# Side-chain swaps in a nanobody against an aminoacyl-tRNA deacylase

The target was the aminoacyl-tRNA deacylase of *Acetobacter sicerae*.

Target sequence: MTKETAATVFLAGQDVPYSLHEYTYAPEGGPIGMQAAEALGSSPDSVLKTLVVEIDRKQPACVIAPVDQKLNLKKVAALFGGRNARMMSPEKAHELTGYQGGGTSPFGQKTDIPLVISQDAMGQDHVYINAGDQGFVVRIAPADVVRLRNAQVVEVGA

Starting nanobody, numbered sequentially along the chain: EVQLVESGGGLVQPGGSLRLSCAASGFTVSSYIMAWFRQAPGKEREGVSGIIARAGLTYYADSVKGRFTISSDNAKNTVYLQMNSLRPEDTAVYYCARLTVFTLEGPSKSWADYWGKGTLVTVSS

All structures and outcomes here were computed rather than measured.

## 1. Glutamine in place of Leu57

Leu57, in the nanobody's CDR2 loop, rested against Ala143 and Val146 on a target helix. Incorporating glutamine was predicted to reduce affinity sharply, and the starting design remained the running best.

No reliable binding pose emerged. A polar amide probably suited this small nonpolar patch poorly, giving up water without finding hydrogen-bond partners.

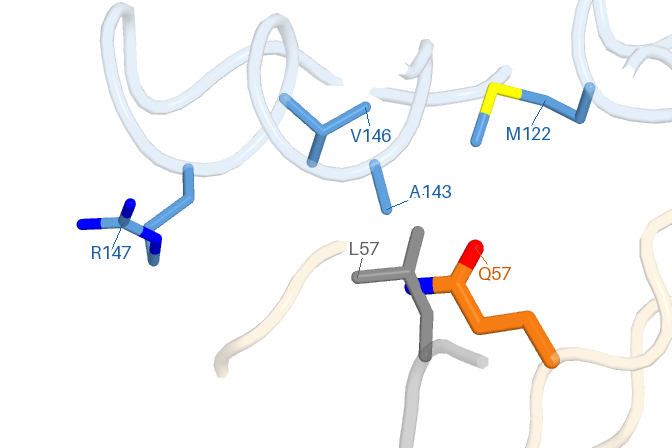
Glutamine (orange) in place of Leu57 (gray), with target residues Met122, Ala143, Val146 and Arg147 in blue. Throughout, dashed lines are the polar contacts of just the one model drawn; the text counts only contacts that most of the models share.

## 2. Leucine in place of Gly56, methionine in place of Leu57

Gly56 made a backbone hydrogen bond to the target's Arg147, beside the patch covered by the binder's Leu57. Swapped into the running best, leucine and methionine impaired predicted binding and were dropped.

Met57 still lay against target Ala143 and Val146, but Leu56 made no lasting contact. The lost bond may have needed a backbone shape that glycine adopts easily, although neither swap was tested alone.

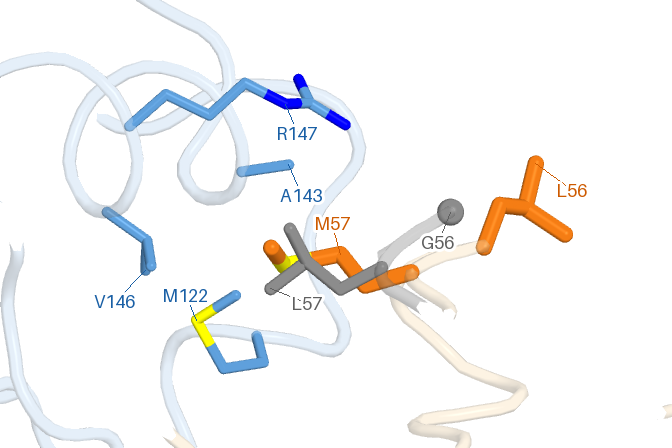
Leucine in place of Gly56 and methionine in place of Leu57, with target Met122, Ala143, Val146 and Arg147.

## 3. Glutamate in place of Phe102

Phe102, in CDR3, pressed against Val153 on a target strand and hydrogen-bonded to it, backbone to backbone. Relative to the running best, glutamate greatly weakened the modelled association and was rejected.

The variant could not be placed with confidence. Trading a broad hydrophobic ring for a charge that is costly to bury likely undermined this contact.

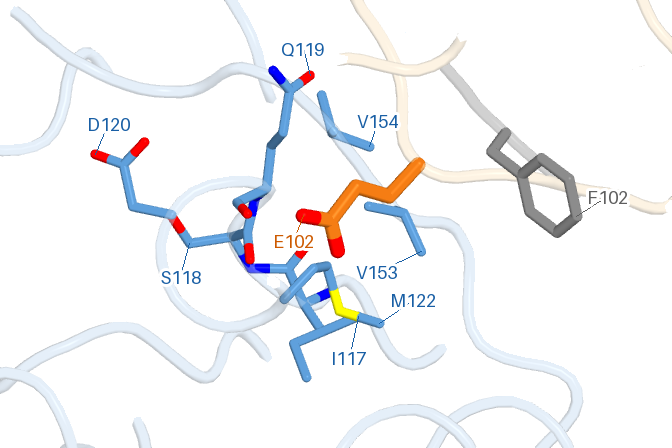
Glutamate in place of Phe102, overlaid on the earlier pose, with target residues including Gln119, Met122 and Val153.

## 4. Tryptophan in place of Tyr32

Tyr32, in CDR1, only grazed the target's Gln119. Under the swap to tryptophan, predicted affinity held about steady, so tyrosine stayed.

The larger ring lay against target Gln119 and Glu155. Covering these polar side chains may have offered little hydrophobic reward.

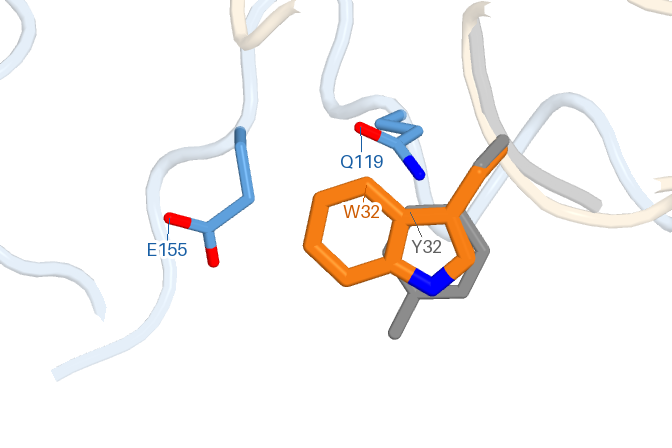
Tryptophan in place of Tyr32, with target Gln119 and Glu155.

## 5. Arginine in place of Ser31, serine in place of Glu105

Ser31 in CDR1 brushed target Gln119, while Glu105 in CDR3 hydrogen-bonded to target Asn150. For this pair of swaps, predicted binding was higher, and the variant became the running best.

Arg31 made a backbone hydrogen bond to target Gln119, whereas Ser105 had no persistent partner. The new bond may have outweighed the lost one, but the gain could not be assigned to either swap.

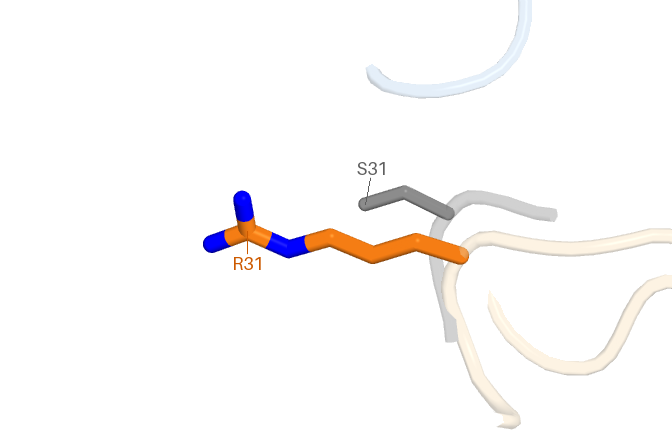
Arginine in place of Ser31, with no target residue near enough to draw.

## 6. Glycine in place of Phe102

Phe102 held target Val153 through both ring and backbone. Incorporating glycine was predicted to cut affinity severely, and phenylalanine was kept.

The model found no convincing complex. Glycine adds no charge and can still form backbone hydrogen bonds, so the loss probably came from the missing ring, a floppier loop, or both.

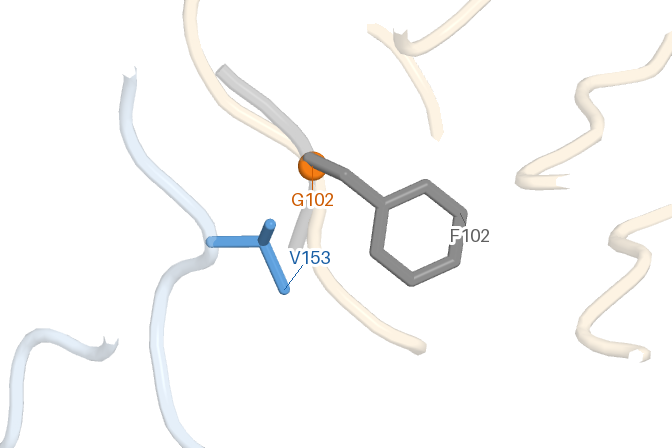
Glycine in place of Phe102, with target Val153.

## 7. Tryptophan in place of Thr100, methionine in place of Phe102

Thr100 and Phe102 paired their backbones with target Glu155 and Val153, respectively. Introduced into the running best, the two swaps badly impaired computed binding and were discarded.

The pose became uncertain. Tryptophan may have crowded the strand pairing, or flexible methionine may have been a poor substitute for a flat ring.

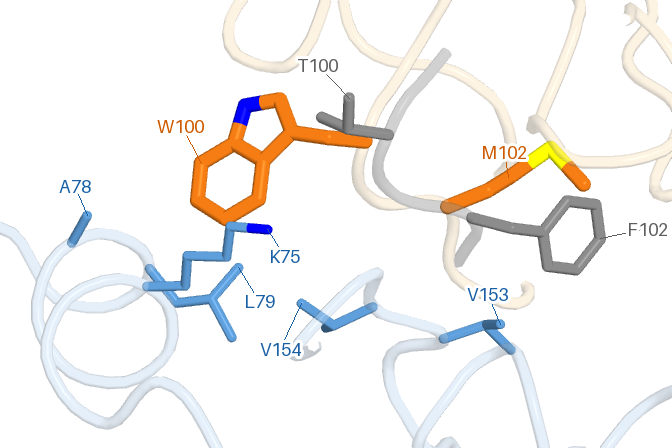
Tryptophan in place of Thr100 and methionine in place of Phe102, with target Lys75, Ala78, Leu79, Val153 and Val154.

## 8. Serine in place of Thr103

Thr103, in CDR3, leaned on target Gln152. Relative to the running best, serine left the predicted association about the same and was not adopted.

Lacking threonine's methyl group, Ser103 scarcely reached that glutamine. The binder's Arg54 also lost a hydrogen bond to the backbone of target Gly123. Neither contact appeared decisive.

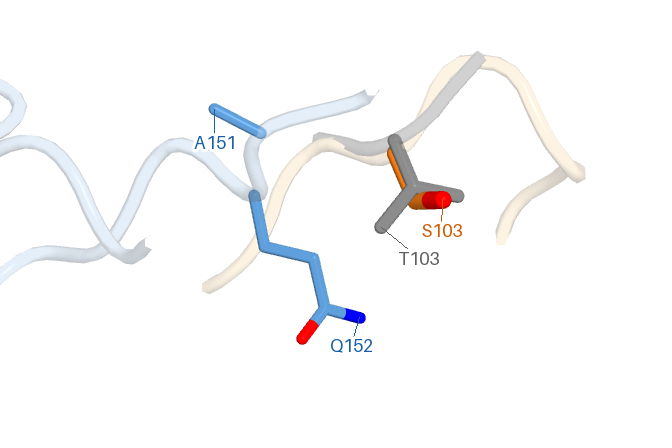
Serine in place of Thr103, with target Ala151 and Gln152.

## 9. Asparagine in place of Phe102, isoleucine in place of Leu104

Phe102 sat on target Val153, and nearby Leu104 on target Val146 and Arg147. Under these swaps, expected affinity fell steeply, and neither was kept.

No dependable pose remained. Small, polar asparagine was a plausible cause, given the earlier results at position 102, but isoleucine's different branching could also have contributed.

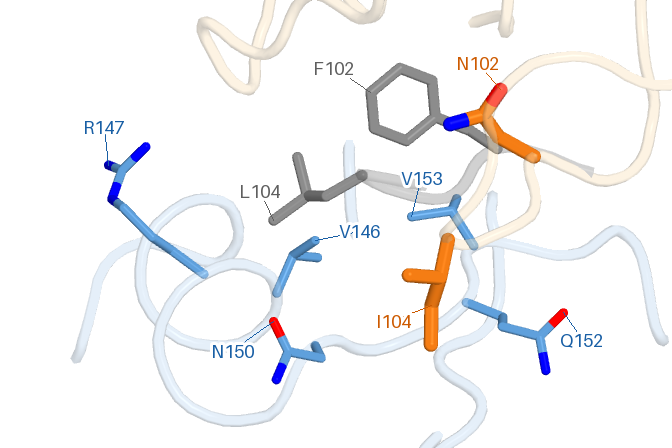
Asparagine in place of Phe102 and isoleucine in place of Leu104, with target residues including Val146, Arg147 and Val153.

## 10. Aspartate in place of Leu104

Leu104 linked CDR3 to the target helix bearing Val146 and Arg147. For aspartate, predicted binding was far lower, so leucine stayed.

The complex could not be modelled reliably. Although a carboxylate can pair with arginine, this site probably depended on nonpolar contact with the valine and the arginine's hydrocarbon stem.

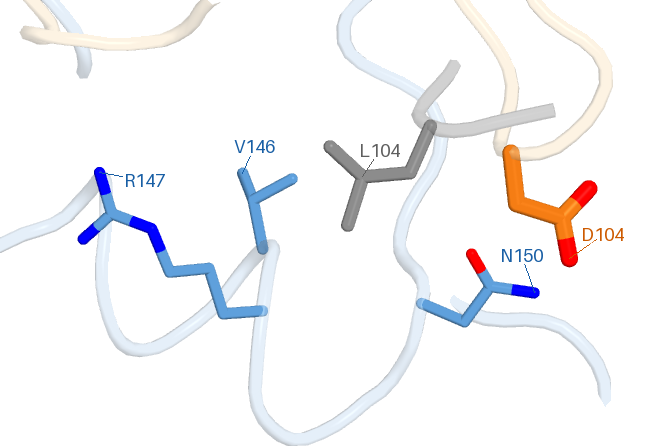
Aspartate in place of Leu104, overlaid on the earlier pose, with target Val146, Arg147 and Asn150.

## 11. Isoleucine in place of Thr58

Thr58, in CDR2, had no consistent contact with the target. Incorporating isoleucine was predicted to boost affinity, and this variant became the running best.

Ile58 made no lasting contact either. However, the binder's Ile52 now reached target Met122, and its Arg54 formed a salt bridge with target Asp125. The swap may have acted indirectly by settling the loop into a more favorable position.

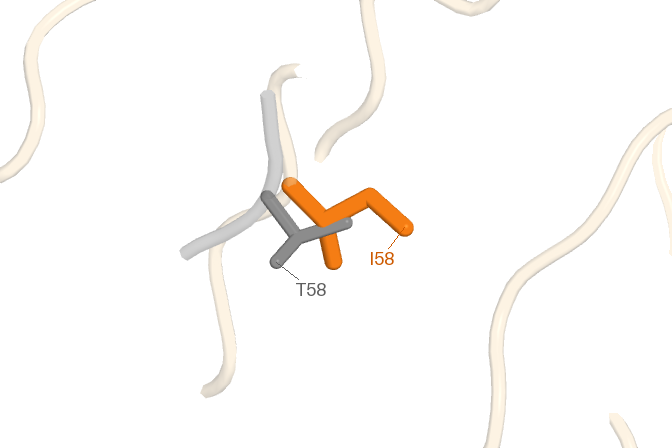
Isoleucine in place of Thr58, with no target residue close enough to show.

## 12. Tyrosine in place of Ile52

Ile52, in CDR2, nestled against target Met122 and Val153. Swapped into the running best, tyrosine strongly impaired modelled binding and was rejected.

Tyr52 kept both contacts and added target Gln119, while the binder's Ser105 gained a hydrogen bond to target Asn150. Yet binder residues Arg31 and Ile33 lost their hold on Gln119, and binder Arg54 lost its bond to target Gly123. The bulky ring likely displaced its neighbors.

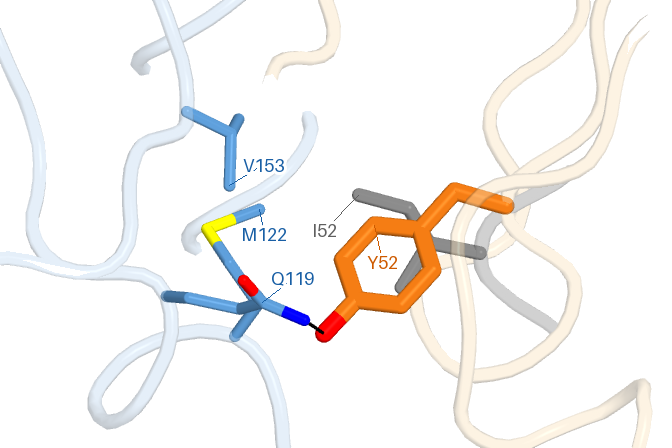
Tyrosine in place of Ile52, with target Gln119, Met122 and Val153.

## 13. Serine in place of Thr103, alongside Ile58

Thr103 still rested on target Gln152 in the updated running best. Serine did not appreciably alter the predicted association, and threonine was retained.

The contact again faded to a light touch, suggesting that the methyl group contributed little in either background.

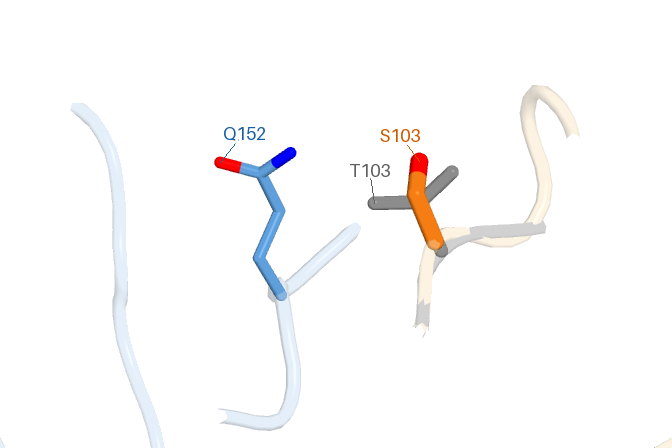
Serine in place of Thr103, with target Gln152.

## 14. Valine in place of both Ile33 and Ile52

Ile33 in CDR1 lay against target Gln119, and Ile52 against target Met122 and Val153. Under the double swap, computed affinity dropped sharply, so both isoleucines stayed.

Val33 only skimmed target Gln119, Val52 hardly reached target Met122, and the salt bridge from binder Arg54 to target Asp125 disappeared. Each one carbon smaller, the valines probably left gaps, though their separate effects were unknown.

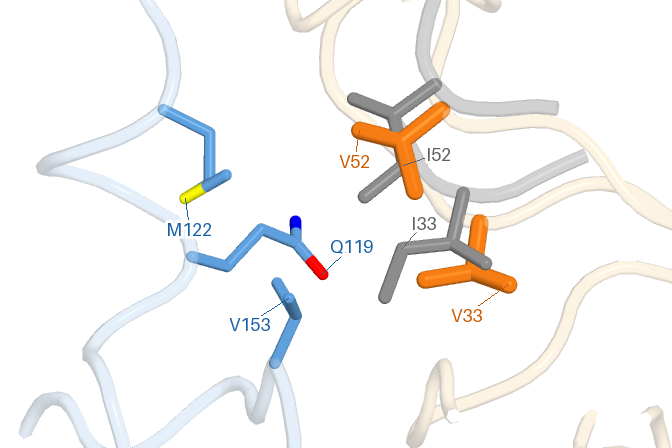
Valine in place of Ile33 and Ile52, with target Gln119, Met122 and Val153.

## 15. Methionine in place of Leu57, isoleucine in place of Phe102

Leu57 covered target Ala143 and Val146, while Phe102 gripped target Val153. For this combination, predicted binding was much lower, and the running best stood.

No trustworthy pose was found, although both replacements were hydrophobic. Met57 had preserved its contacts in variant 2, which made the missing ring the likelier cause without proving it.

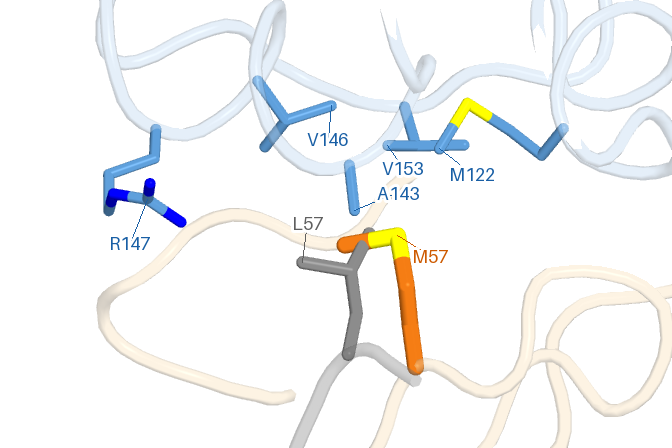
Methionine in place of Leu57, with target Met122, Ala143, Val146, Arg147 and Val153.

## 16. Asparagine in place of Ser30

Ser30, in CDR1, had no regular partner on the target. Incorporating asparagine was predicted to leave affinity essentially unchanged, and the swap was not carried forward.

Asn30 found no partner either, as might be expected of a polar exchange outside the contact surface.

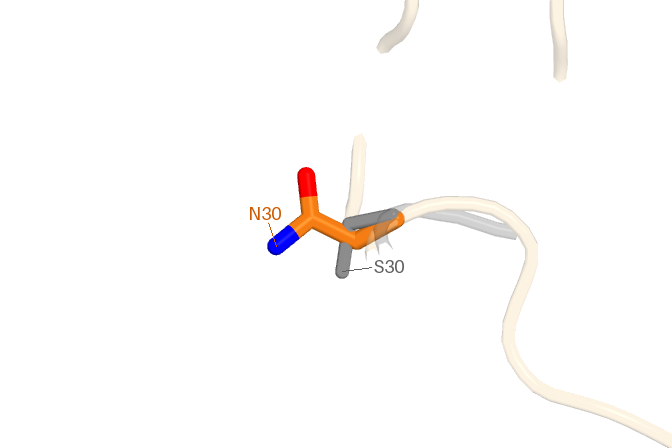
Asparagine in place of Ser30, with no target residue within drawing range.

## 17. Lysine in place of Arg31, serine in place of Thr103

Arg31 made a backbone hydrogen bond to target Gln119, and Thr103 touched target Gln152. Placed in the running best, these swaps made little difference to modelled binding and were set aside.

Lys31 preserved the bond and the positive charge, while Ser103 again made only glancing contact. Arginine's particular head group therefore seemed dispensable.

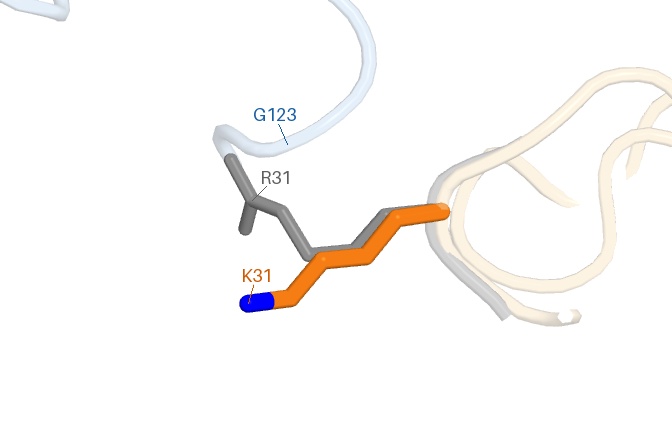
Lysine in place of Arg31, with target Gly123.

## 18. Lysine in place of Arg31, tyrosine in place of Leu104

Arg31 bonded to target Gln119, and Leu104 fitted against target Val146 and Arg147. Relative to the running best, the pair greatly weakened the predicted association and was dropped.

Lys31 kept its bond, but Tyr104 retained only target Val146. In CDR2, Ile52, Arg54 and Gly56 lost their links to target Met122, Asp125 and Arg147, respectively. Since lysine was tolerated in variant 17, the larger tyrosine was probably responsible, perhaps by prying CDR2 away.

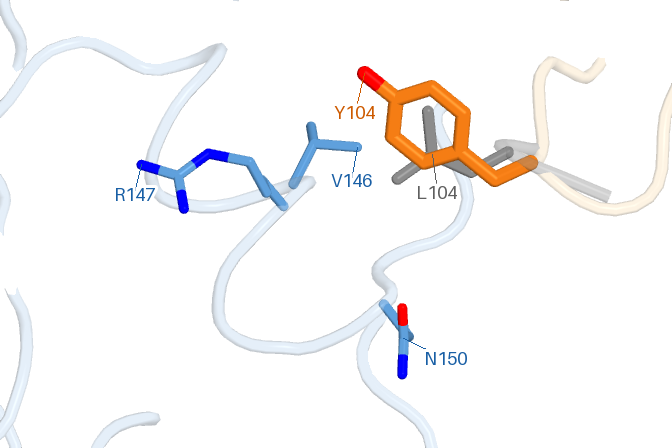
Tyrosine in place of Leu104, with target Val146, Arg147 and Asn150.

## The final design and what the predictions favor

Variant 11 was the best overall, with a confidently modelled interface and far better predicted binding than the start. It carried arginine in place of Ser31, isoleucine in place of Thr58 and serine in place of Glu105.

Final sequence: EVQLVESGGGLVQPGGSLRLSCAASGFTVSRYIMAWFRQAPGKEREGVSGIIARAGLIYYADSVKGRFTISSDNAKNTVYLQMNSLRPEDTAVYYCARLTVFTLSGPSKSWADYWGKGTLVTVSS

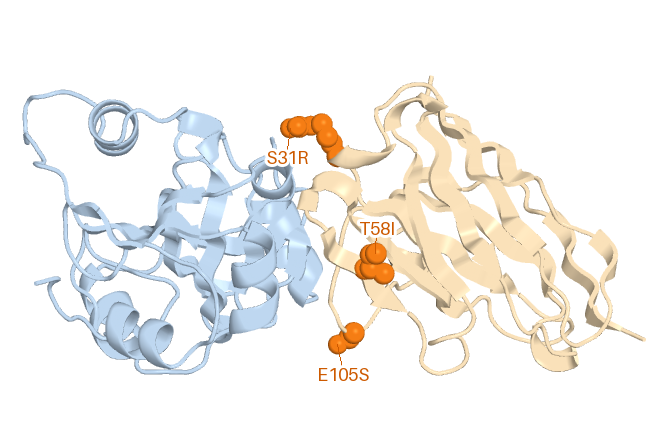
The final complex, with the target pale blue, the binder pale orange and the side chains that differ from the start as orange spheres.

The predictions favor a CDR3 whose backbone at positions 100 and 102 pairs with target Glu155 and Val153, backed by closely fitting hydrophobic side chains. On the binder, these are phenylalanine at 102, leucines at 57 and 104 against the target helix around Val146, and isoleucine at 52 against target Met122 and Val153. Paired swaps also suggest keeping the binder's Ile33 and Gly56.

Around that core, the predictions favor isoleucine at binder position 58, and arginine or lysine at 31 together with serine at 105. Positions 30, 32 and 103 tolerate similar residues. The changes to avoid are polar or charged side chains in the hydrophobic core, loss of the ring at 102, bulky tyrosine at 52 and probably 104, and shortening 33 and 52 together.